The target was the HTH-type transcriptional repressor AllR from Alteromonadales, possibly a single domain of the protein.

Target sequence: MTNPLKRIQSVERAFSLLEAIAQLGGSARLNQLVEYCELNKTTAHGLLNTLVNLGYAERSETHYTLGARLTTLSEPINFQHQQIRVRFQSI

The starting design was a helical minibinder of 94 residues: SEELKKEIEELIELIKRALDEMPEDDPDRELIEALLEIVEEAKEGPDLKTLIKLALAVDIIMQSNASKEQIIPVYDAAKKLIPAMIEKLKKQSS

The predicted pose of the binder on its target:
Amino acid sequence: MTNPLKRIQSVERAFSLLEAIAQLGGSARLNQLVEYCELNKTTAHGLLNTLVNLGYAERSETHYTLGARLTTLSEPINFQHQQIRVRFQSI
Amino acid sequence: SEELKKEIEELIELIKRALDEMPEDDPDRELIEALLEIVEEAKEGPDLKTLIKLALAVDIIMQSNASKEQIIPVYDAAKKLIPAMIEKLKKQSS
Repeated sequence: MTNPLKRIQSVERAFSLLEAIAQLGGSARLNQLVEYCELNKTTAHGLLNTLVNLGYAERSETHYTLGARLTTLSEPINFQHQQIRVRFQSI
Repeated sequence: SEELKKEIEELIELIKRALDEMPEDDPDRELIEALLEIVEEAKEGPDLKTLIKLALAVDIIMQSNASKEQIIPVYDAAKKLIPAMIEKLKKQSS
């Protein structure tokens, strides 16, 4: 059974996980993301699987990086404190 | 910008129409209402972060609710409008 409030929380939490990957230098382990976002491990793992399936994140062995869908939107050069220049090429 | 707000308003109207066409006891109504809240938040301050969050919200909703006929027009519009809005932000940053 789908709980709409959990779906809204999932969107916010998924976005926070993407922000965390970027803030942690573009590559982060599950435990780093769990600690940074203050999520339980099962919830974070499930959301990261969703993000990987959608293309917003990638998983390489023990680390998560930003996926092609999001990388096109957020060039690494400008992610820190500068204007982010984004190209959405696949559309 | 006013152009971005108009495009976001177009998406808002499509979402409201989808809600009007959904059965009142459809368990997914609250999910679509949540999407509407996210889009309305984006209208108040459309920036790159807000638009990426909106794209993520649309993708999550479609992945978990694929094939709802009432939602298809929203998805089709979002596929066009969100990238166009992001492109406009990129041009404004040049």

The site on the target included an N-terminal loop (R7, Q9), the following helix (S10 to E19), a stretch from L47 to Y56, and helical residues from R69 to I77. Every structure and outcome described here came from a computer prediction, and none was measured in a laboratory. Each candidate was compared with the parent sequence, meaning the best design up to that point, and replacements always refer to the binder.

## Candidate 1: L56F

L56F was a poorer predicted binder than the parent sequence. In helix 3, the binder's L56 had nestled among target A14, F15, L51 and Y56, with a backbone hydrogen bond to Y56. The candidate could not be placed reliably, so its contacts were unknown, but a rigid aromatic ring may have been too bulky for this pocket.

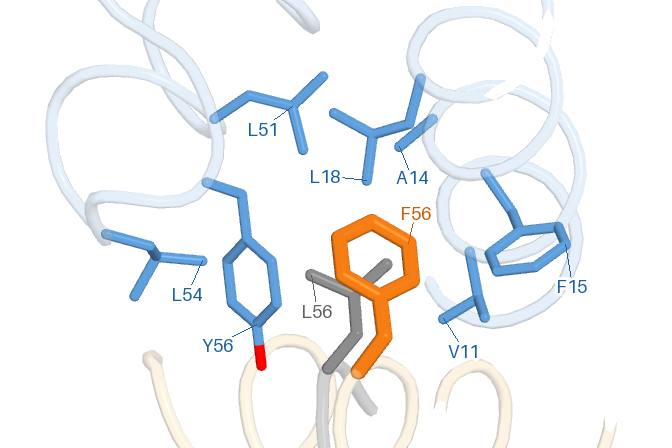
L56F near target A14, F15, L51 and Y56, with the old side chain in gray, the new one in orange and target residues in blue. The close-ups each come from a single predicted structure, whose polar contacts are dashed; the description keeps to bonds found in a majority of the models.

## Candidate 2: D59S/I60V/I86T

The calculation strongly disfavored D59S/I60V/I86T, and found no dependable binding position. In helix 3, D59 had touched target L54, hydrogen-bonded to Y56 and formed a salt bridge with R69. I60 had rested on target V11, and I86 in helix 4 on target L73. All three side chains shrank and serine could not supply the charge, but the loss could not be assigned to one replacement.

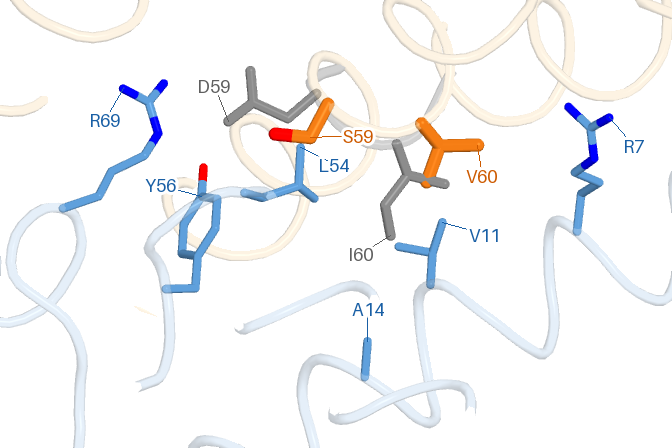
D59S and I60V, laid onto the parent's pose, near target V11, L54, Y56 and R69.

## Candidate 3: I52W

With I52W, the design was expected to be a weaker binder. Isoleucine in helix 3 had spanned target F15 and L70. Tryptophan kept L70 and reached S74, but left F15 as the binder shifted. The large ring probably could not fit where isoleucine had lain.

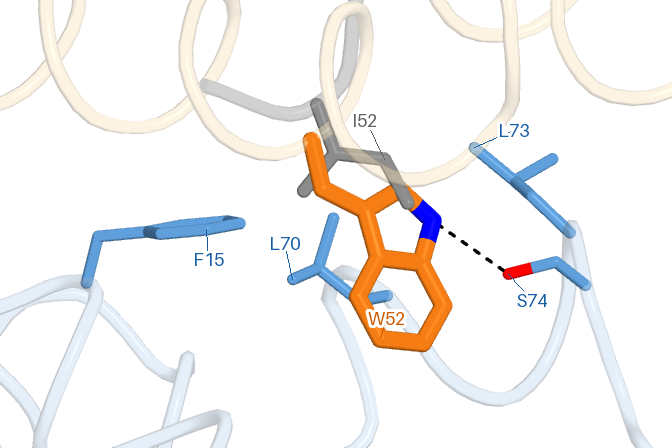
I52W beside target F15, L70, L73 and S74.

## Candidate 4: Q63K

Q63K left the score essentially unchanged and was not kept. Glutamine in helix 3 had only grazed target T50 and L54, and lysine grazed L54 alone. The added charge found no partner, so the exchange of long polar side chains apparently mattered little.

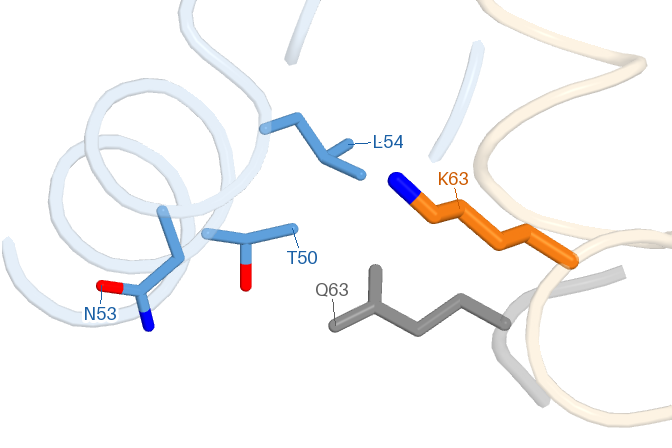
Q63K near target T50, N53 and L54.

## Candidate 5: L31R

L31R was far inferior by the score. The helix 2 leucine had lain against target R7, whose side chain has a nonpolar stem beneath its charged tip. No reliable arrangement emerged with arginine. Repulsion from R7 was a plausible cause, as was disturbed packing within the binder.

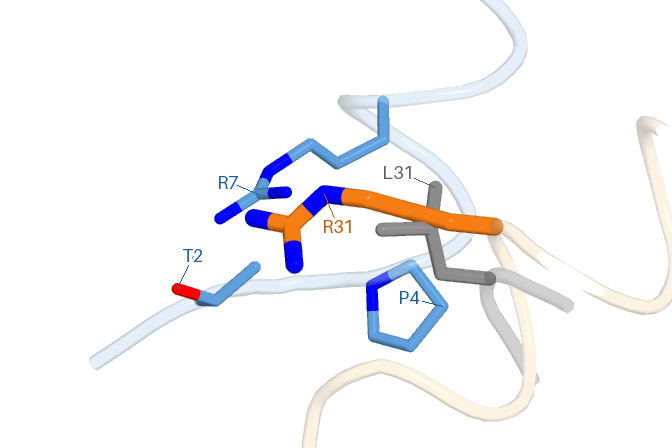
L31R, laid onto the parent's pose, near target P4 and R7.

## Candidate 6: I86Q

I86Q was a much better predicted binder and became the parent sequence. Isoleucine had simply leaned on target L73, whereas glutamine hydrogen-bonded to that residue's backbone. The binder shifted, bringing its E30 against target R7 while giving up the salt bridge from K49 to target E19 and the packing of I60 on target V11. This lone replacement accounted for the gain, perhaps because its amide anchored helix 4 in a more suitable position.

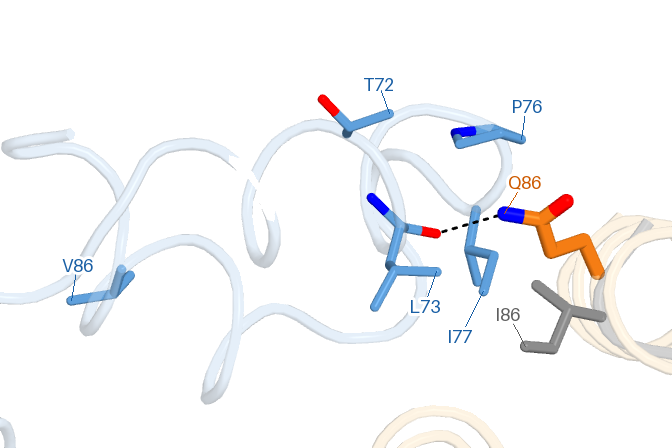
I86Q beside target T72, L73, P76 and I77.

## Candidate 7: I38L/A55W/Q86M

I38L/A55W/Q86M was expected to be a much weaker binder. In helix 2, position 38 lost its faint touch on target V11. In helix 3, W55 kept alanine's backbone hydrogen bond to target Y56 but leaned on R69 instead of L73. M86 lay against target L73 without glutamine's hydrogen bond, and the binder moved. Losing that bond may have been costly, although the bulky tryptophan could also have been responsible.

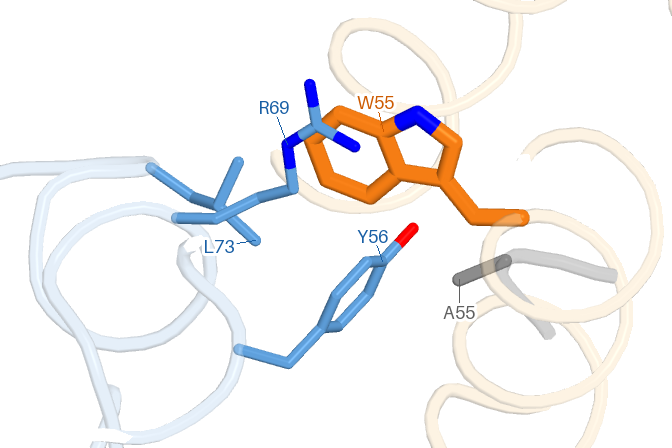
A55W near target Y56, R69 and L73, with the old binder laid onto the new pose.

## Candidate 8: E30R/K49I/L56R

E30R/K49I/L56R was heavily disfavored by the calculation, and its placement was uncertain. The binder's E30 had contacted target R7, K49 had lain on target F15, and L56 had filled the pocket beside F15. Arginines facing a like charge and entering a nonpolar pocket both looked unsuitable, but their effects were not separated from that of K49I.

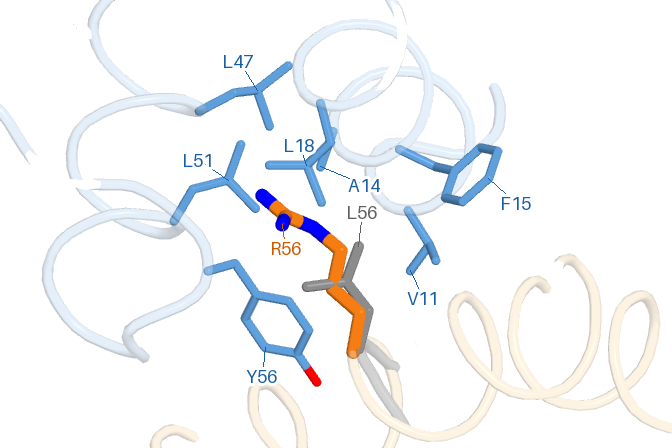
L56R, laid onto the parent's pose, among target A14, F15, L51 and Y56.

## Candidate 9: I60M/Q63L

I60M/Q63L was superior by the score, and both replacements were carried forward. I60 had only brushed target V11, T50 and L54, while the longer, flexible methionine settled on S10 and V11. L63 kept the contact that glutamine had by then made with target L54, now with a nonpolar side chain. Elsewhere, the binder's E30 left target R7 for Q9 and hydrogen-bonded to the side chain and backbone of S10. Closer packing and these bonds may both have helped, and neither replacement could be credited alone.

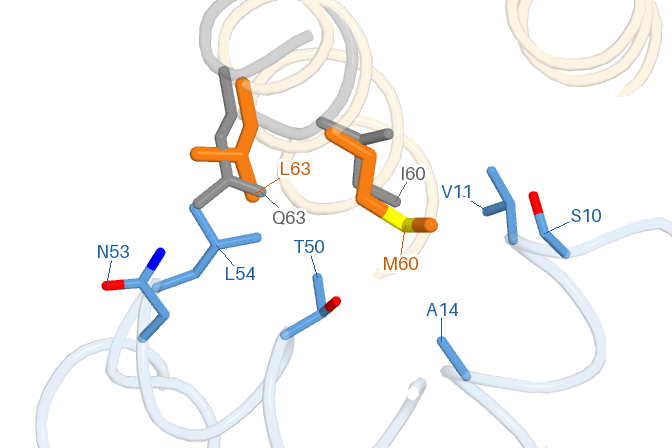
I60M and Q63L near target S10, V11, A14 and L54.

## Candidate 10: L56W/L63Y/S93W

L56W/L63Y/S93W was a far poorer predicted binder, with no trustworthy model of the complex. Large rings replaced the pocket leucine, the leucine on target L54, and a helix 4 serine that had hydrogen-bonded to the backbone of target I77. Crowding at binder position 56 would agree with the L56F result, although the other rings may have contributed.

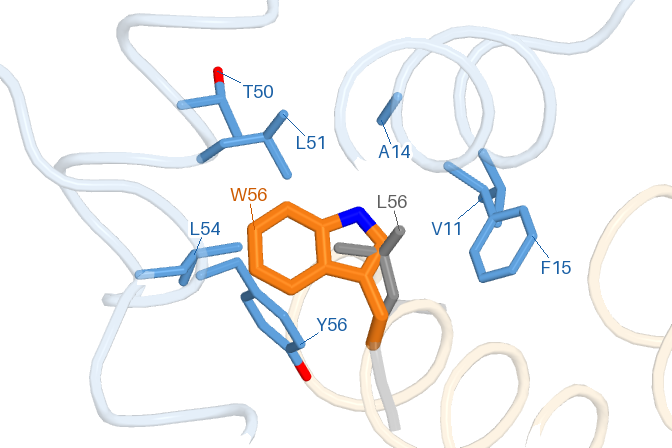
L56W, laid onto the parent's pose, among target V11, A14, F15, L51 and Y56.

## Candidate 11: E33R/I38F

For E33R/I38F, the calculation pointed to a much weaker binder. In helix 2, E33 and I38 had lightly touched target Q9 and V11, respectively, and neither new side chain held a lasting contact. The binder's L31 and A34 met target R7 and I8, while E30 lost Q9 and its hydrogen bonds to S10. The damage therefore seemed indirect, arising from how helix 2 met the target's N-terminal segment.

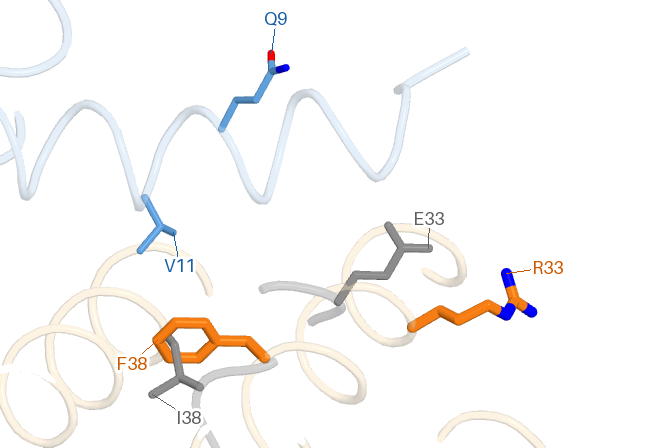
E33R and I38F near target Q9 and V11.

## Candidate 12: E37R

E37R was neither favored nor disfavored, so the parent sequence stayed. Both side chains hydrogen-bonded from helix 2 to target Q9, whose neutral amide can partner either charge. The binder's M60 gained target A14, and E41 no longer sat near the like-charged target E12, but K49 lost a salt bridge to target E19 that the parent had regained. These changes may have offset one another.

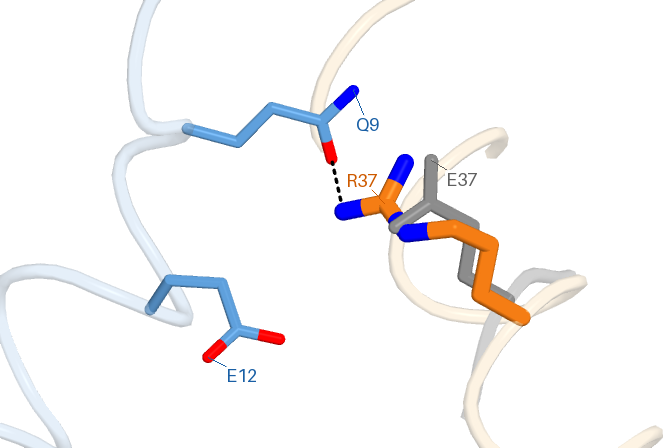
E37R near target Q9 and E12.

## Candidate 13: L51Q/D59M

By the score, L51Q/D59M fell far below the parent sequence, and no convincing complex was found. The binder's L51, in helix 3, had made only glancing contact with target L73 and I77. Methionine could reproduce neither the hydrogen bond from D59 to target Y56 nor its salt bridge to R69. That loss was a likely cause, though glutamine might also have unsettled the binder's own packing.

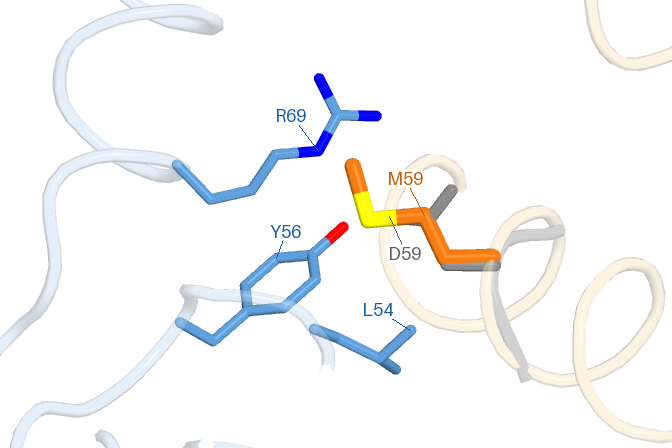
D59M, laid onto the parent's pose, beside target L54, Y56 and R69.

## Candidate 14: K49R

K49R was about as good a predicted binder as the parent sequence and was not adopted. Like lysine, arginine lay across target F15 and paired with E19, suggesting that either long, positive side chain suited this spot in helix 3. The binder's E41 was no longer close to target E12, without evident benefit.

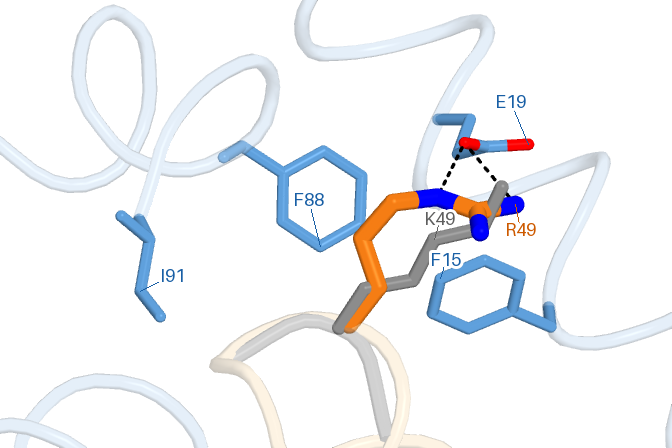
K49R near target F15 and E19.

## Candidate 15: E30D/A34G/D47S

The calculation favored E30D/A34G/D47S, which became the new parent sequence. D30 preserved glutamate's contact with target Q9 and its hydrogen bonds to S10. G34 retained only a trace of alanine's contacts with target Q9 and V11, and loop position 47 had no steady target contact before or after.

The gains appeared nearby: the binder's E33 formed a salt bridge with target R7 and rested on Q9, I38 met target V11, and E41 no longer lay near target E12. Smaller side chains may have let helix 2 seat more closely, but no replacement was tested alone.

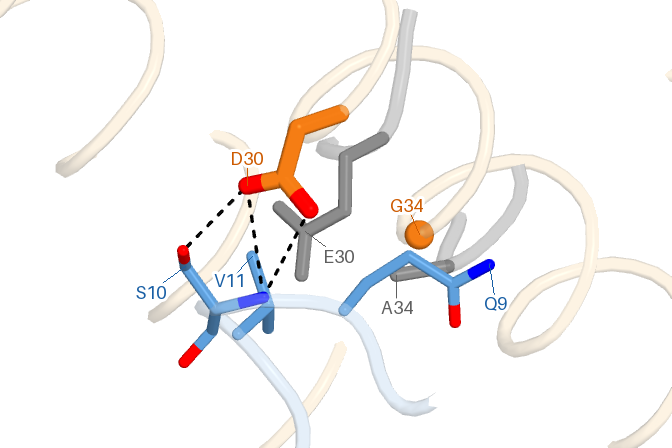
E30D and A34G beside target Q9, S10 and V11.

## Candidate 16: D30Y/E33T

D30Y/E33T was expected to be a weaker binder. Tyrosine lay on target P4, R7 and I8 in place of aspartate's bonds to S10. Threonine merely skimmed target I8, losing the salt bridge to R7. The binder's L48 and K49 reached target R87 and I91, but K49 lost E19 and M60 lost A14. The new packing apparently did not make up for the polar contacts.

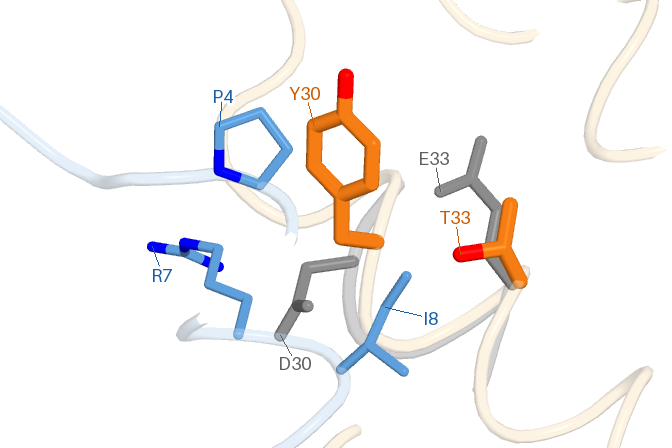
D30Y and E33T near target P4, R7 and I8, with the old binder laid onto the new pose.

## Candidate 17: K53I

K53I was markedly inferior by the score. In helix 3, lysine had both covered target F15 and formed a salt bridge with E12, and isoleucine kept only the F15 contact. Although the binder's L48 gained target S74, D30 lost its hold on target Q9 and S10. The charge pair thus seemed to help position the binder beyond its immediate neighborhood.

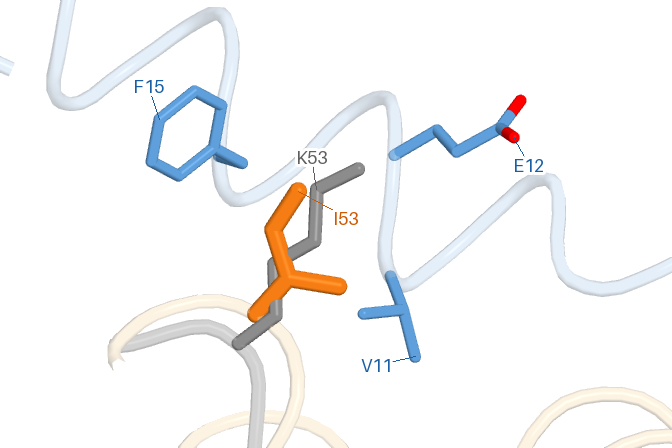
K53I near target V11, E12 and F15.

## The resulting design

The best design was candidate 15, carrying E30D/A34G/D47S/I60M/Q63L/I86Q. It was a far better predicted binder than the starting design, and its interface was modelled with confidence.

Final sequence: SEELKKEIEELIELIKRALDEMPEDDPDRDLIEGLLEIVEEAKEGPSLKTLIKLALAVDMIMLSNASKEQIIPVYDAAKKLIPAMQEKLKKQSS

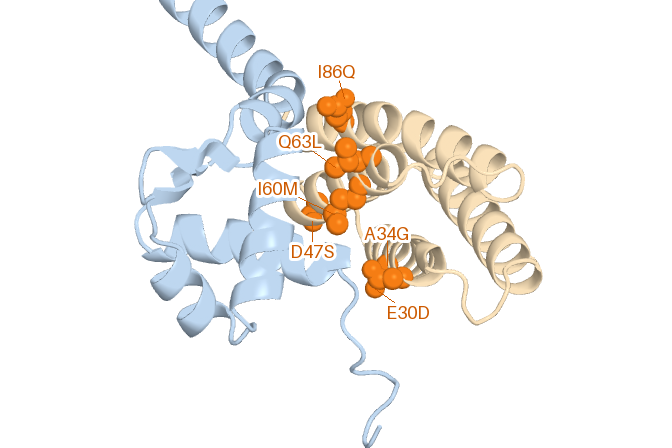
The whole final complex, with the target in pale blue, the binder in pale orange and side chains that differ from the start as orange spheres.

## What the predictions favored

Helix 3 carried the center of the interface. The predictions favored leucine at binder position 56, in the pocket of target V11, A14, F15, L51 and Y56, and isoleucine at 52, across target F15 and L70. Aromatic rings fared worse at both. The small A55 and A57 stayed, while M60 and L63, favored as a pair, covered target V11 and L54.

Around this center, the preferred designs matched the target's charges. They had lysine at 53 for target E12, lysine or arginine at 49 for target E19, and aspartate at 59 for target R69 and Y56, although D59 was only ever replaced alongside other residues.

The flanks favored polar anchors. Glutamine at 86, bonded to the backbone of target L73, gave the clearest gain from a single replacement. In helix 2, the best design used acidic side chains at 30 and 33 to hold target S10 and R7, with glycine at 34 and isoleucine at 38. The calculations argued against arginine at 31, extra bulk in the central pocket, and giving up these hydrogen bonds and salt bridges for nonpolar contact alone.